# Designing a nanobody against a nucleotidyltransferase family protein

The surface covered by the starting nanobody was mainly one helix, with small and hydrophobic residues set among lysine and arginine side chains, plus part of a second helix. It belonged to a nucleotidyltransferase family protein from unclassified Lentisphaerota, shown here as what may be a single domain.

Target: MPQLNRLTKLSNAIRQMARRHNVAKVYVFGSCARGEENAESDIDILVEPNDQASLFDFMNLQDDLENLLQSKVDLVSKRGLHPYIKDDILKEAIEL

Starting nanobody: QVQLVESGGGLVQAGGSLRLSCAASGFTYDNAIDWWYRQAPGKEREWVAAIEVGDGDTWYADSVKGRFTISRDNAKNTVYLQMNSLKPEDTAVYYCNVVIELPDGPEEDYWGQGTQVTVSA

Modelled complex:
């Protein structure tokens, strides 16, 4: 669980970056949330944007998170999830 | 009166150095993250460096890593940005920022007024 521990330690920084990019809530899901990752695993991040968020906000947040975390980040918006997959992701998601 | 005040900006030749300061007045904080942001003309404000006040951990944007160093003097409640090997692309207004979470209140978001850094070729 080294990546989940690192994400938890950095949660304050991650939330502040997200707020700057019109993202209200941030979650980790996927292998990091399940404790199945290695140091080279992509980090799956789920975001809940506010009404002002744009595609540029998501691109910029992804860049900021990759620089902060020094890892590839797959950023997924809660608004864009298929309803069936959404339930599965939300069951494992851990809010930061 | 609570405010953040940047200083140390100026005109410098490419390859030169500057040291920016950001002093907090009217308050102290010991459990927050100090940020440096910058904004070039016609561009969005971007993160440059950060330092966690408590444990001193630091983070840098890729564009400045190895050239810039953030540090903090807790006794003076002041954060610094040492900028070495400056490039014309570093030309921007530099802002300091801190977000303080209140125990039972909203986050307080403080920004300085900015200090201009101009790097000539």
């Amino acid at each position: 669980m080294p990546q989940l521990n690192r994400l938890t330690k950095l949660s304050n920084a991650i939330r502040q970056m997200a707020r700057r990019h019109n993202v209200a809530k941030v979650y980790v899901f996927g292998s990091c949330a399940r404790g199945e990752e290695n140091a080279e695993s992509d980090i799956d991040i789920l975001v809940e944007p506010n009404d002002q968020a744009s595609l540029f906000d998501f691109m910029n947040l992804q860049d900021d998170l990759e620089n902060l975390l020094q890892s590839k980040v797959d950023l997924v918006s809660k608004r864009g999830l298929h309803p069936y997959i959404k339930d599965d992701i939300l069951k494992e998601a851990i809010e930061l | 009166q609570v405010q953040l005040v940047e200083s140390g900006g100026g005109l410098v030749q490419a390859g030169g150095s500057l040291r920016l300061s950001c002093a907090a007045s009217g308050f102290t904080y010991d459990n927050a993250i100090d940020w440096w942001y910058r904004q070039a003309p016609g561009k969005e404000r971007e993160w440059v460096a950060a330092i966690e006040v408590g444990d001193g951990d630091t983070w840098y944007a890729d564009s400045v890593k190895g050239r810039f160093t953030i540090s903090r003097d807790n006794a003076k409640n002041t954060v610094y940005l040492q900028m070495n090997s400056l490039k014309p692309e570093d030309t921007a207004v530099y802002y300091c920022n801190v977000v303080i979470e209140l125990p039972d209140g909203p986050e307080e978001d403080y920004w300085g007024q900015g200090t201009q850094v101009t790097v000539s070729a």

Every structure and every effect on binding came from computation, not experiment. Residues are numbered sequentially along each chain, without an antibody numbering scheme. Each mutant was built on the current lead, the best design so far, and compared with it. Changes were always in the nanobody.

## 1. Positions 35, 57 and 109

Tyrosine in place of both Trp35 and Asp57, with glutamate in place of Asp109, was predicted to weaken binding. In CDR1, Trp35 had rested against target Ala13, Gln16 and Met17 and hydrogen-bonded to Gln16. Asp57 (CDR2) and Asp109 (CDR3) had formed salt bridges with target Lys9 and Arg20, respectively. The mutant could not be placed reliably, and no single change could be blamed.

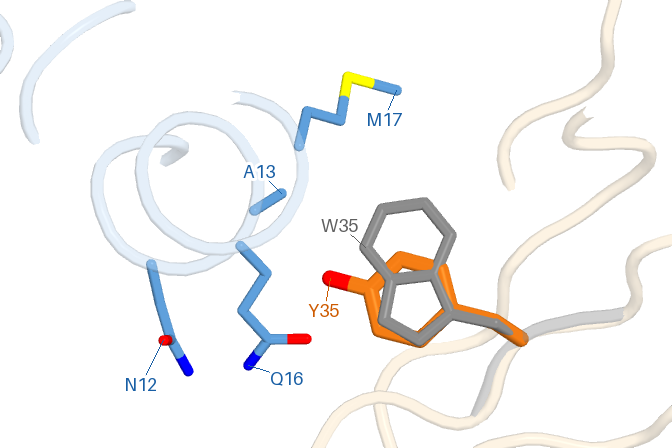
Tyrosine in place of Trp35, overlaid on the earlier pose near target Ala13, Gln16 and Met17, with the old side chain gray, the new orange and target residues blue. Dashes in these pictures mark polar contacts in a single prediction; the text counts only contacts that most of the models share.

## 2. Position 35

With proline in place of Trp35, the model performed worse than the current lead. Its pose was uncertain. Proline offers no hydrogen-bond donor for target Gln16 and may also have strained the backbone.

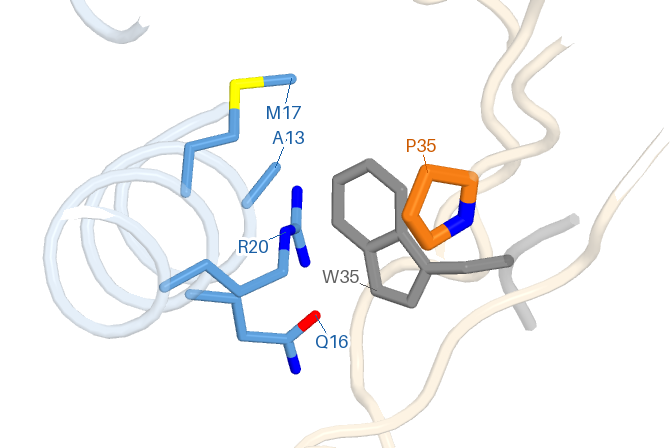
Proline in place of Trp35, near target Ala13, Gln16, Met17 and Arg20.

## 3. Position 35

Phenylalanine in place of Trp35 was classed as reducing predicted affinity. No dependable pose emerged. Phenylalanine is smaller than tryptophan and lacks its ring NH, so an aromatic ring alone seemed insufficient in this setting.

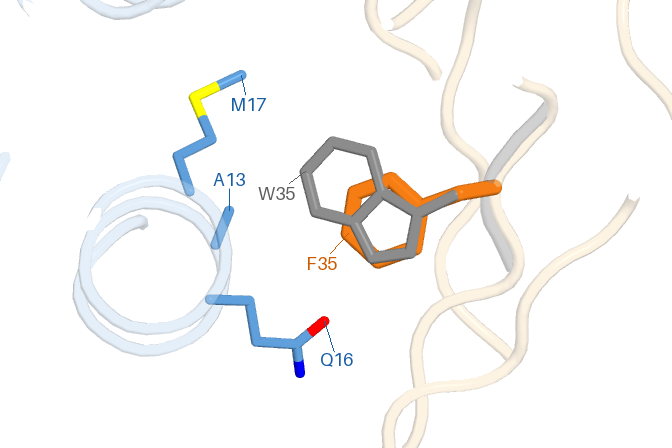
Phenylalanine in place of Trp35, overlaid on the earlier pose near target Ala13, Gln16 and Met17.

## 4. Position 101

Aspartate in place of Glu101 gave a predicted loss of affinity. This CDR3 glutamate had formed a salt bridge with target Arg15. Aspartate kept the charge but may have been too short, although the uncertain pose left this unconfirmed.

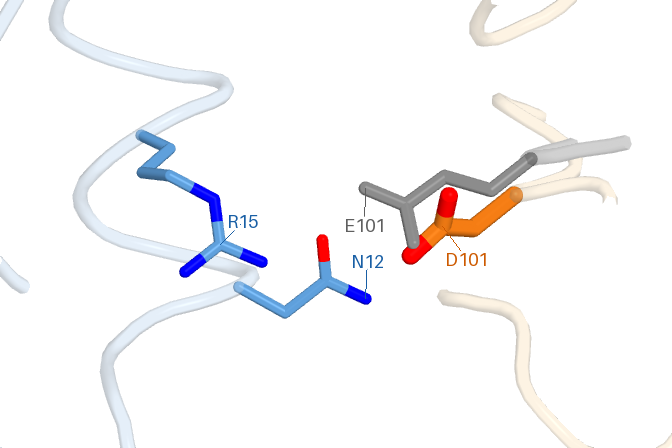
Aspartate in place of Glu101, near target Asn12 and Arg15.

## 5. Position 99

Lysine in place of Val99 was a computed regression from the current lead. The CDR3 valine had lain against target Gln16. The mutant found no clear position, perhaps because it brought positive charge toward an arginine-rich helix.

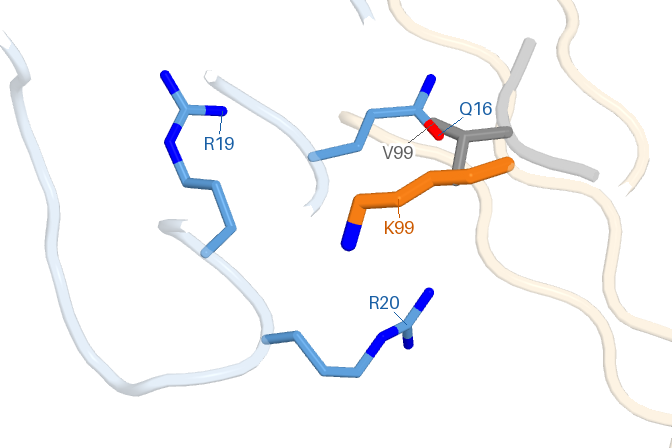
Lysine in place of Val99, near target Gln16, Arg19 and Arg20.

## 6. Positions 55, 97 and 99

Valine in place of Asp55, arginine in place of Asn97 and alanine in place of Val99 were together expected to weaken binding. Asp55 (CDR2) had only grazed target Lys9, while Asn97 (CDR3) had hydrogen-bonded to target Arg20. Charge repulsion and reduced packing on target Gln16 were both plausible, but the pose was unresolved and the effects inseparable.

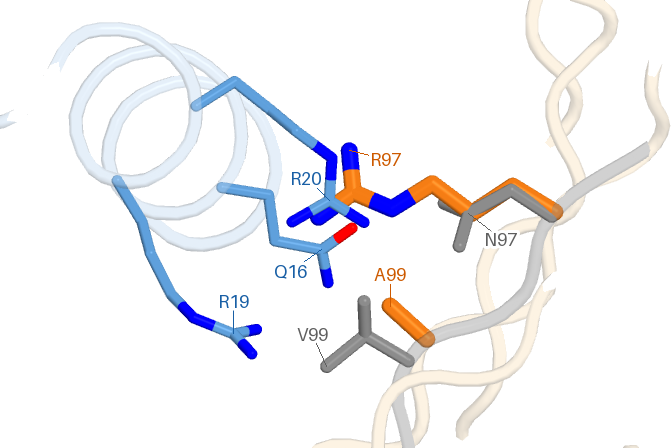
Arginine in place of Asn97 and alanine in place of Val99, overlaid on the earlier pose near target Gln16, Arg19 and Arg20.

## 7. Position 101

The form with serine in place of Glu101 scored below the current lead in the prediction. Its placement was unreliable. Serine, like aspartate, lacks glutamate's reach toward target Asn12 and Arg15, and it also gives up the charge.

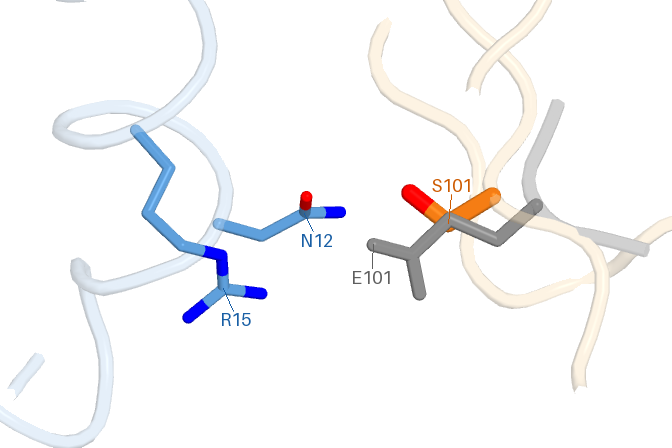
Serine in place of Glu101, near target Asn12 and Arg15.

## 8. Position 33

Threonine in place of Ile33 counted as affinity-reducing in the model. This CDR1 isoleucine had covered target Asn12 and Ala13. No firm pose was found, and the smaller, more polar threonine probably suited that patch less well.

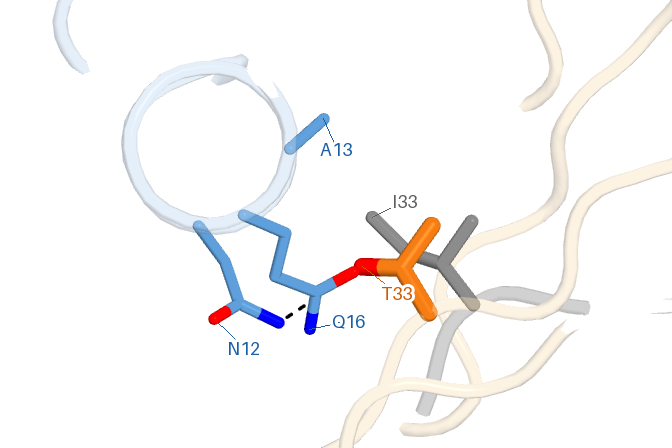
Threonine in place of Ile33, near target Asn12, Ala13 and Gln16.

## 9. Position 55

Leucine in place of Asp55 led to a predicted drop in affinity. The binding geometry was uncertain. Although the aspartate had made little contact with target Lys9, its charge may have helped at a distance.

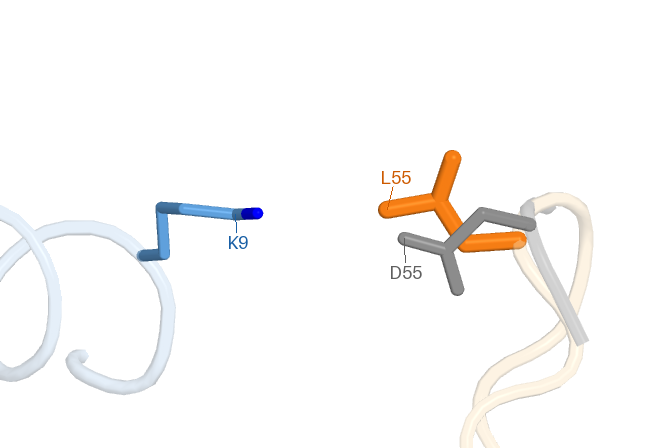
Leucine in place of Asp55, near target Lys9.

## 10. Positions 33, 57 and 109

Valine in place of Ile33, serine in place of Asp57 and tyrosine in place of Asp109 were a modelled step back. Together they shortened the side chain over target Ala13 and removed the acidic partners of target Lys9 and Arg20. Any of these might have explained the unsettled pose.

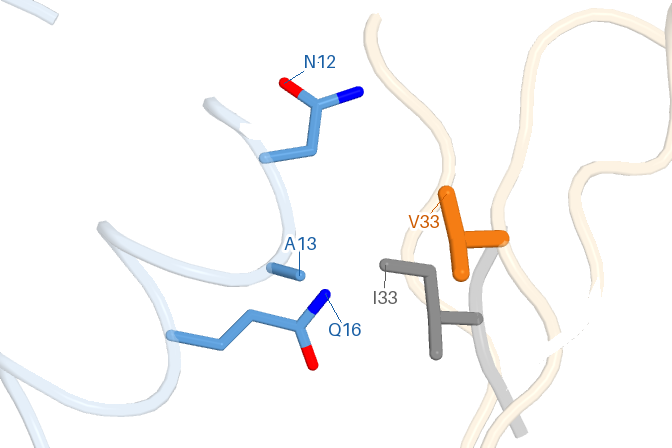
Valine in place of Ile33, near target Asn12, Ala13 and Gln16.

## 11. Position 57

On this prediction, tyrosine in place of Asp57 made binding weaker. Even alone, this change left no trustworthy pose. Tyrosine cannot form a salt bridge with target Lys9, suggesting that the charge mattered.

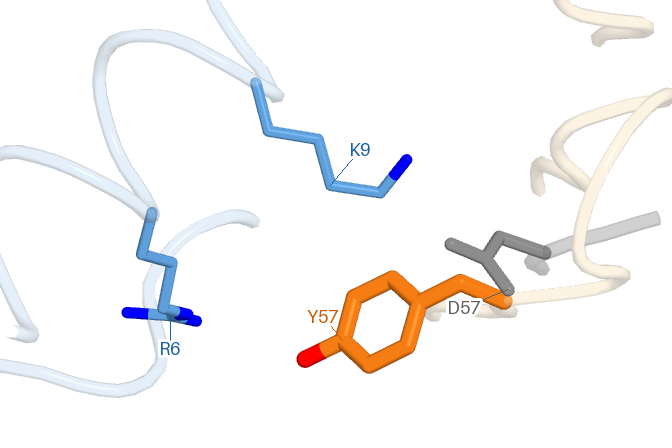
Tyrosine in place of Asp57, near target Arg6 and Lys9.

## 12. Position 33

With asparagine in place of Ile33, the model fared worse than the current lead, which was still the starting design. Its orientation was doubtful. As with threonine, a polar group seemed a poor substitute for hydrocarbon over target Ala13.

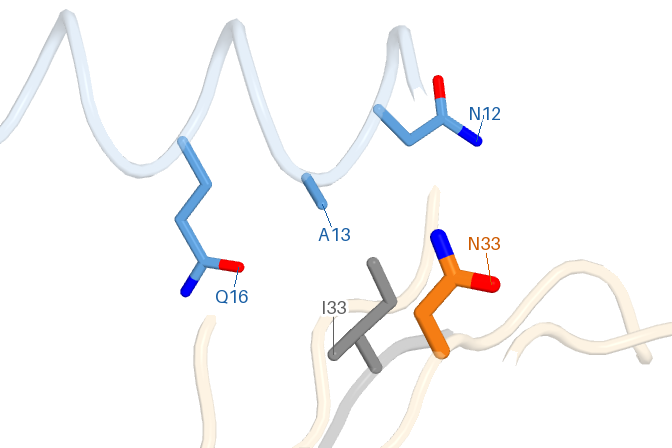
Asparagine in place of Ile33, near target Asn12, Ala13 and Gln16.

## 13. Position 52

Asparagine in place of Glu52 was classed as enhancing predicted affinity, and became the current lead. Neither residue at this CDR2 position touched the target consistently. Elsewhere, framework Tyr37 came to rest against target Arg20, so the benefit may have been indirect, by a route the contacts did not reveal.

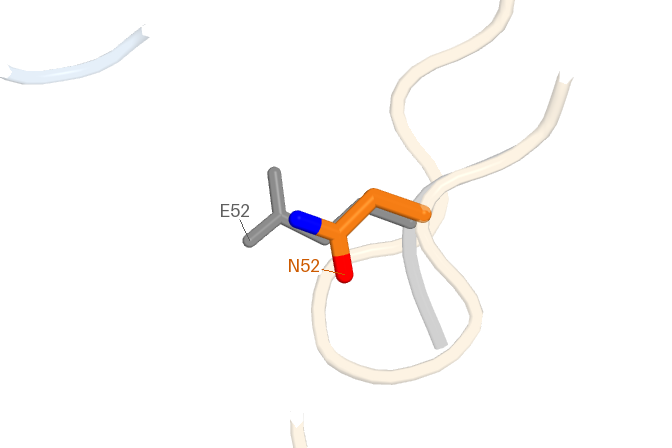
Asparagine in place of Glu52, with no target residue close enough to draw.

## 14. Positions 97 and 107

Serine in place of Asn97, with aspartate in place of Glu107, gave a predicted affinity gain, and both were carried forward. Ser97 preserved the hydrogen bond to target Arg20. At CDR3 position 107, a salt bridge with target Arg19 gave way to a backbone hydrogen bond with that residue. Shorter side chains may have fitted better, but neither change was tested alone.

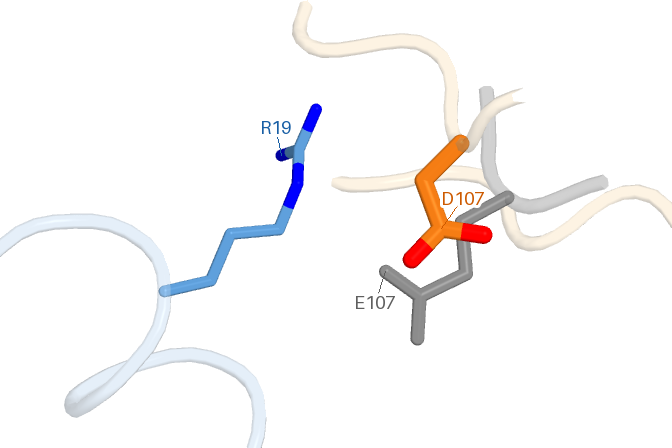
Aspartate in place of Glu107, near target Arg19.

## 15. Positions 33, 97 and 107

Leucine in place of Ile33, asparagine in place of Ser97 and threonine in place of Asp107 produced a large computed regression. The mutant could not be positioned with confidence. It reshaped the side chain over target Ala13, restored the longer partner of Arg20 and removed a charge near Arg19, leaving the cause ambiguous.

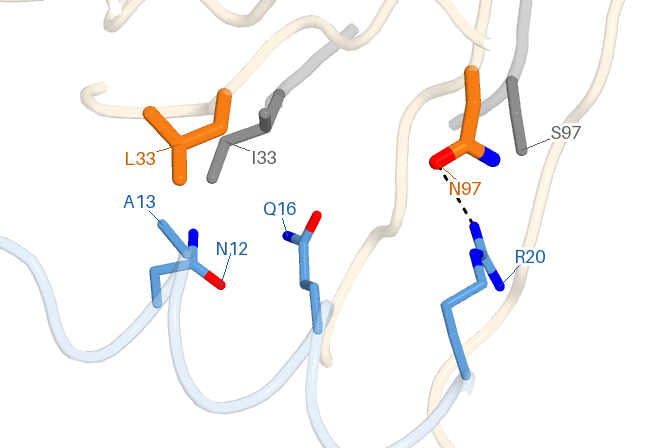
Leucine in place of Ile33 and asparagine in place of Ser97, near target Asn12, Ala13, Gln16 and Arg20.

## 16. Position 109

Glutamine in place of Asp109 was predicted to make binding far weaker. In the current lead, this aspartate formed salt bridges with target Arg19 and Arg20. The longer, neutral glutamine gave no reliable pose, suggesting that the arginines favored a compact acid.

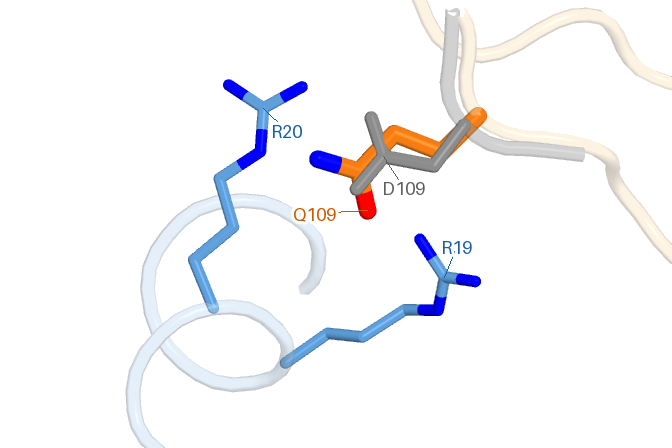
Glutamine in place of Asp109, overlaid on the earlier pose near target Arg19 and Arg20.

## 17. Position 59

The form with proline in place of Trp59 outperformed the current lead in the model and replaced it. In CDR2, tryptophan had contacted target Leu10 and Leu68, whereas proline reached only Leu68. However, nanobody Val53 now settled against target Leu10, Ala13 and Leu68. That hydrophobic packing apparently outweighed the lost contacts of nanobody Asp62, Lys65 and Glu101 with target Asn67, Gln70 and Arg15, respectively.

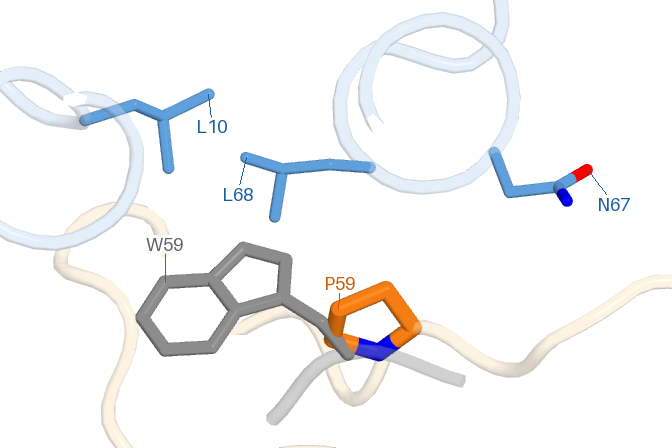
Proline in place of Trp59, near target Leu10, Asn67 and Leu68.

## 18. Position 59

Methionine in place of Pro59 fell into the affinity-reducing class by prediction. It reached both target Leu10 and Leu68, and framework Tyr37, Glu44 and Trp47 gained contacts. Yet nanobody Val53 left target Leu10 and Ala13, and Trp35 left target Arg20. The new contacts seemingly did not repay the lost packing, and proline stayed.

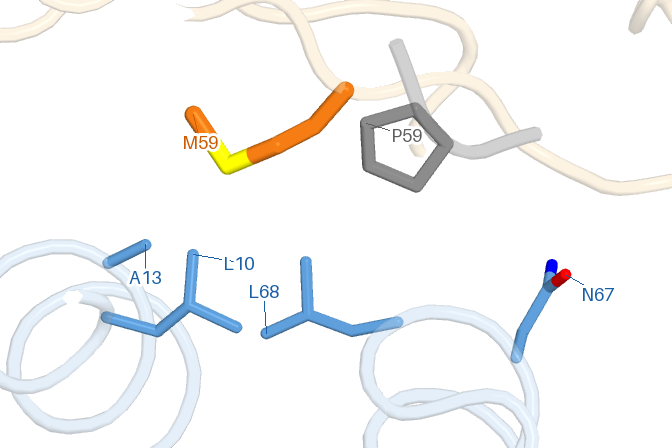
Methionine in place of Pro59, near target Leu10, Ala13, Asn67 and Leu68.

## 19. Positions 32, 35 and 59

Glycine in place of Ala32, leucine in place of Trp35 and tryptophan in place of Pro59 brought a predicted affinity gain, and all were kept. The pose shifted. Gly32 (CDR1) brushed target Asn12, where alanine had made no steady contact. Leu35 only skimmed target Ala13 and Gln16, giving up tryptophan's broad packing and hydrogen bond, while Trp59 lay against target Lys9 and Leu10.

Framework Tyr37 now hydrogen-bonded to target Gln16, and Arg45 packed against target Arg20 despite their like charges. Nanobody Val53 lost target Leu10 and Ala13, and Trp47 lost target Asp64. The gain probably reflected the new arrangement as a whole and could be credited to no single change.

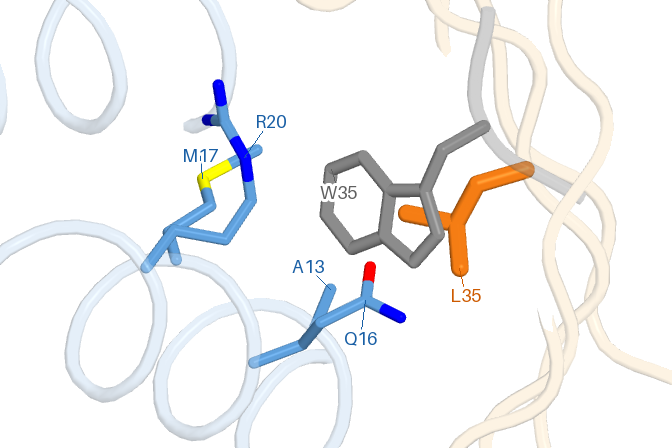
Leucine in place of Trp35, near target Ala13, Gln16, Met17 and Arg20.

## What the predictions favored

Mutant 19 was the best design overall, with a confidently modelled interface and a far better predicted ranking than the start. It carried Gly32, Leu35, Asn52, Ser97 and Asp107, with position 59 back to tryptophan.

Final nanobody: QVQLVESGGGLVQAGGSLRLSCAASGFTYDNGIDLWYRQAPGKEREWVAAINVGDGDTWYADSVKGRFTISRDNAKNTVYLQMNSLKPEDTAVYYCSVVIELPDGPDEDYWGQGTQVTVSA

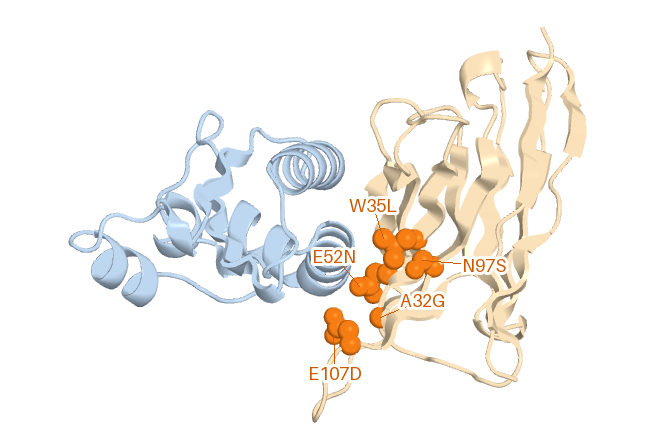
The final complex, with the target pale blue, the nanobody pale orange and side chains that differ from the start as orange spheres.

The predictions favored acids facing the target's basic helix. In the final model, nanobody Asp55 and Asp57 paired with Lys9, Asp107 with Arg15 and Arg19, and Asp109 with Arg19. Hydrogen bonds joined nanobody Tyr37 and Ser97 to target Gln16, Glu101 to Asn12, and Asp62 and Lys65 to Gln70.

Hydrophobic side chains supplied the packing. Nanobody Ile33 covered target Asn12 and Ala13, Val99 covered Asn12 and Gln16, Trp47 met Met17, Asn67 and Leu68, and Trp111 met Gln16 and Arg20. Positions 35 and 59 depended on context: Trp35 resisted single replacements but gave way in a combination that shifted the pose, and both proline and tryptophan served at 59.

The predictions argued against neutralizing Asp55, Asp57 or Asp109, shortening Glu101, making position 33 polar, or putting positive charge at position 99.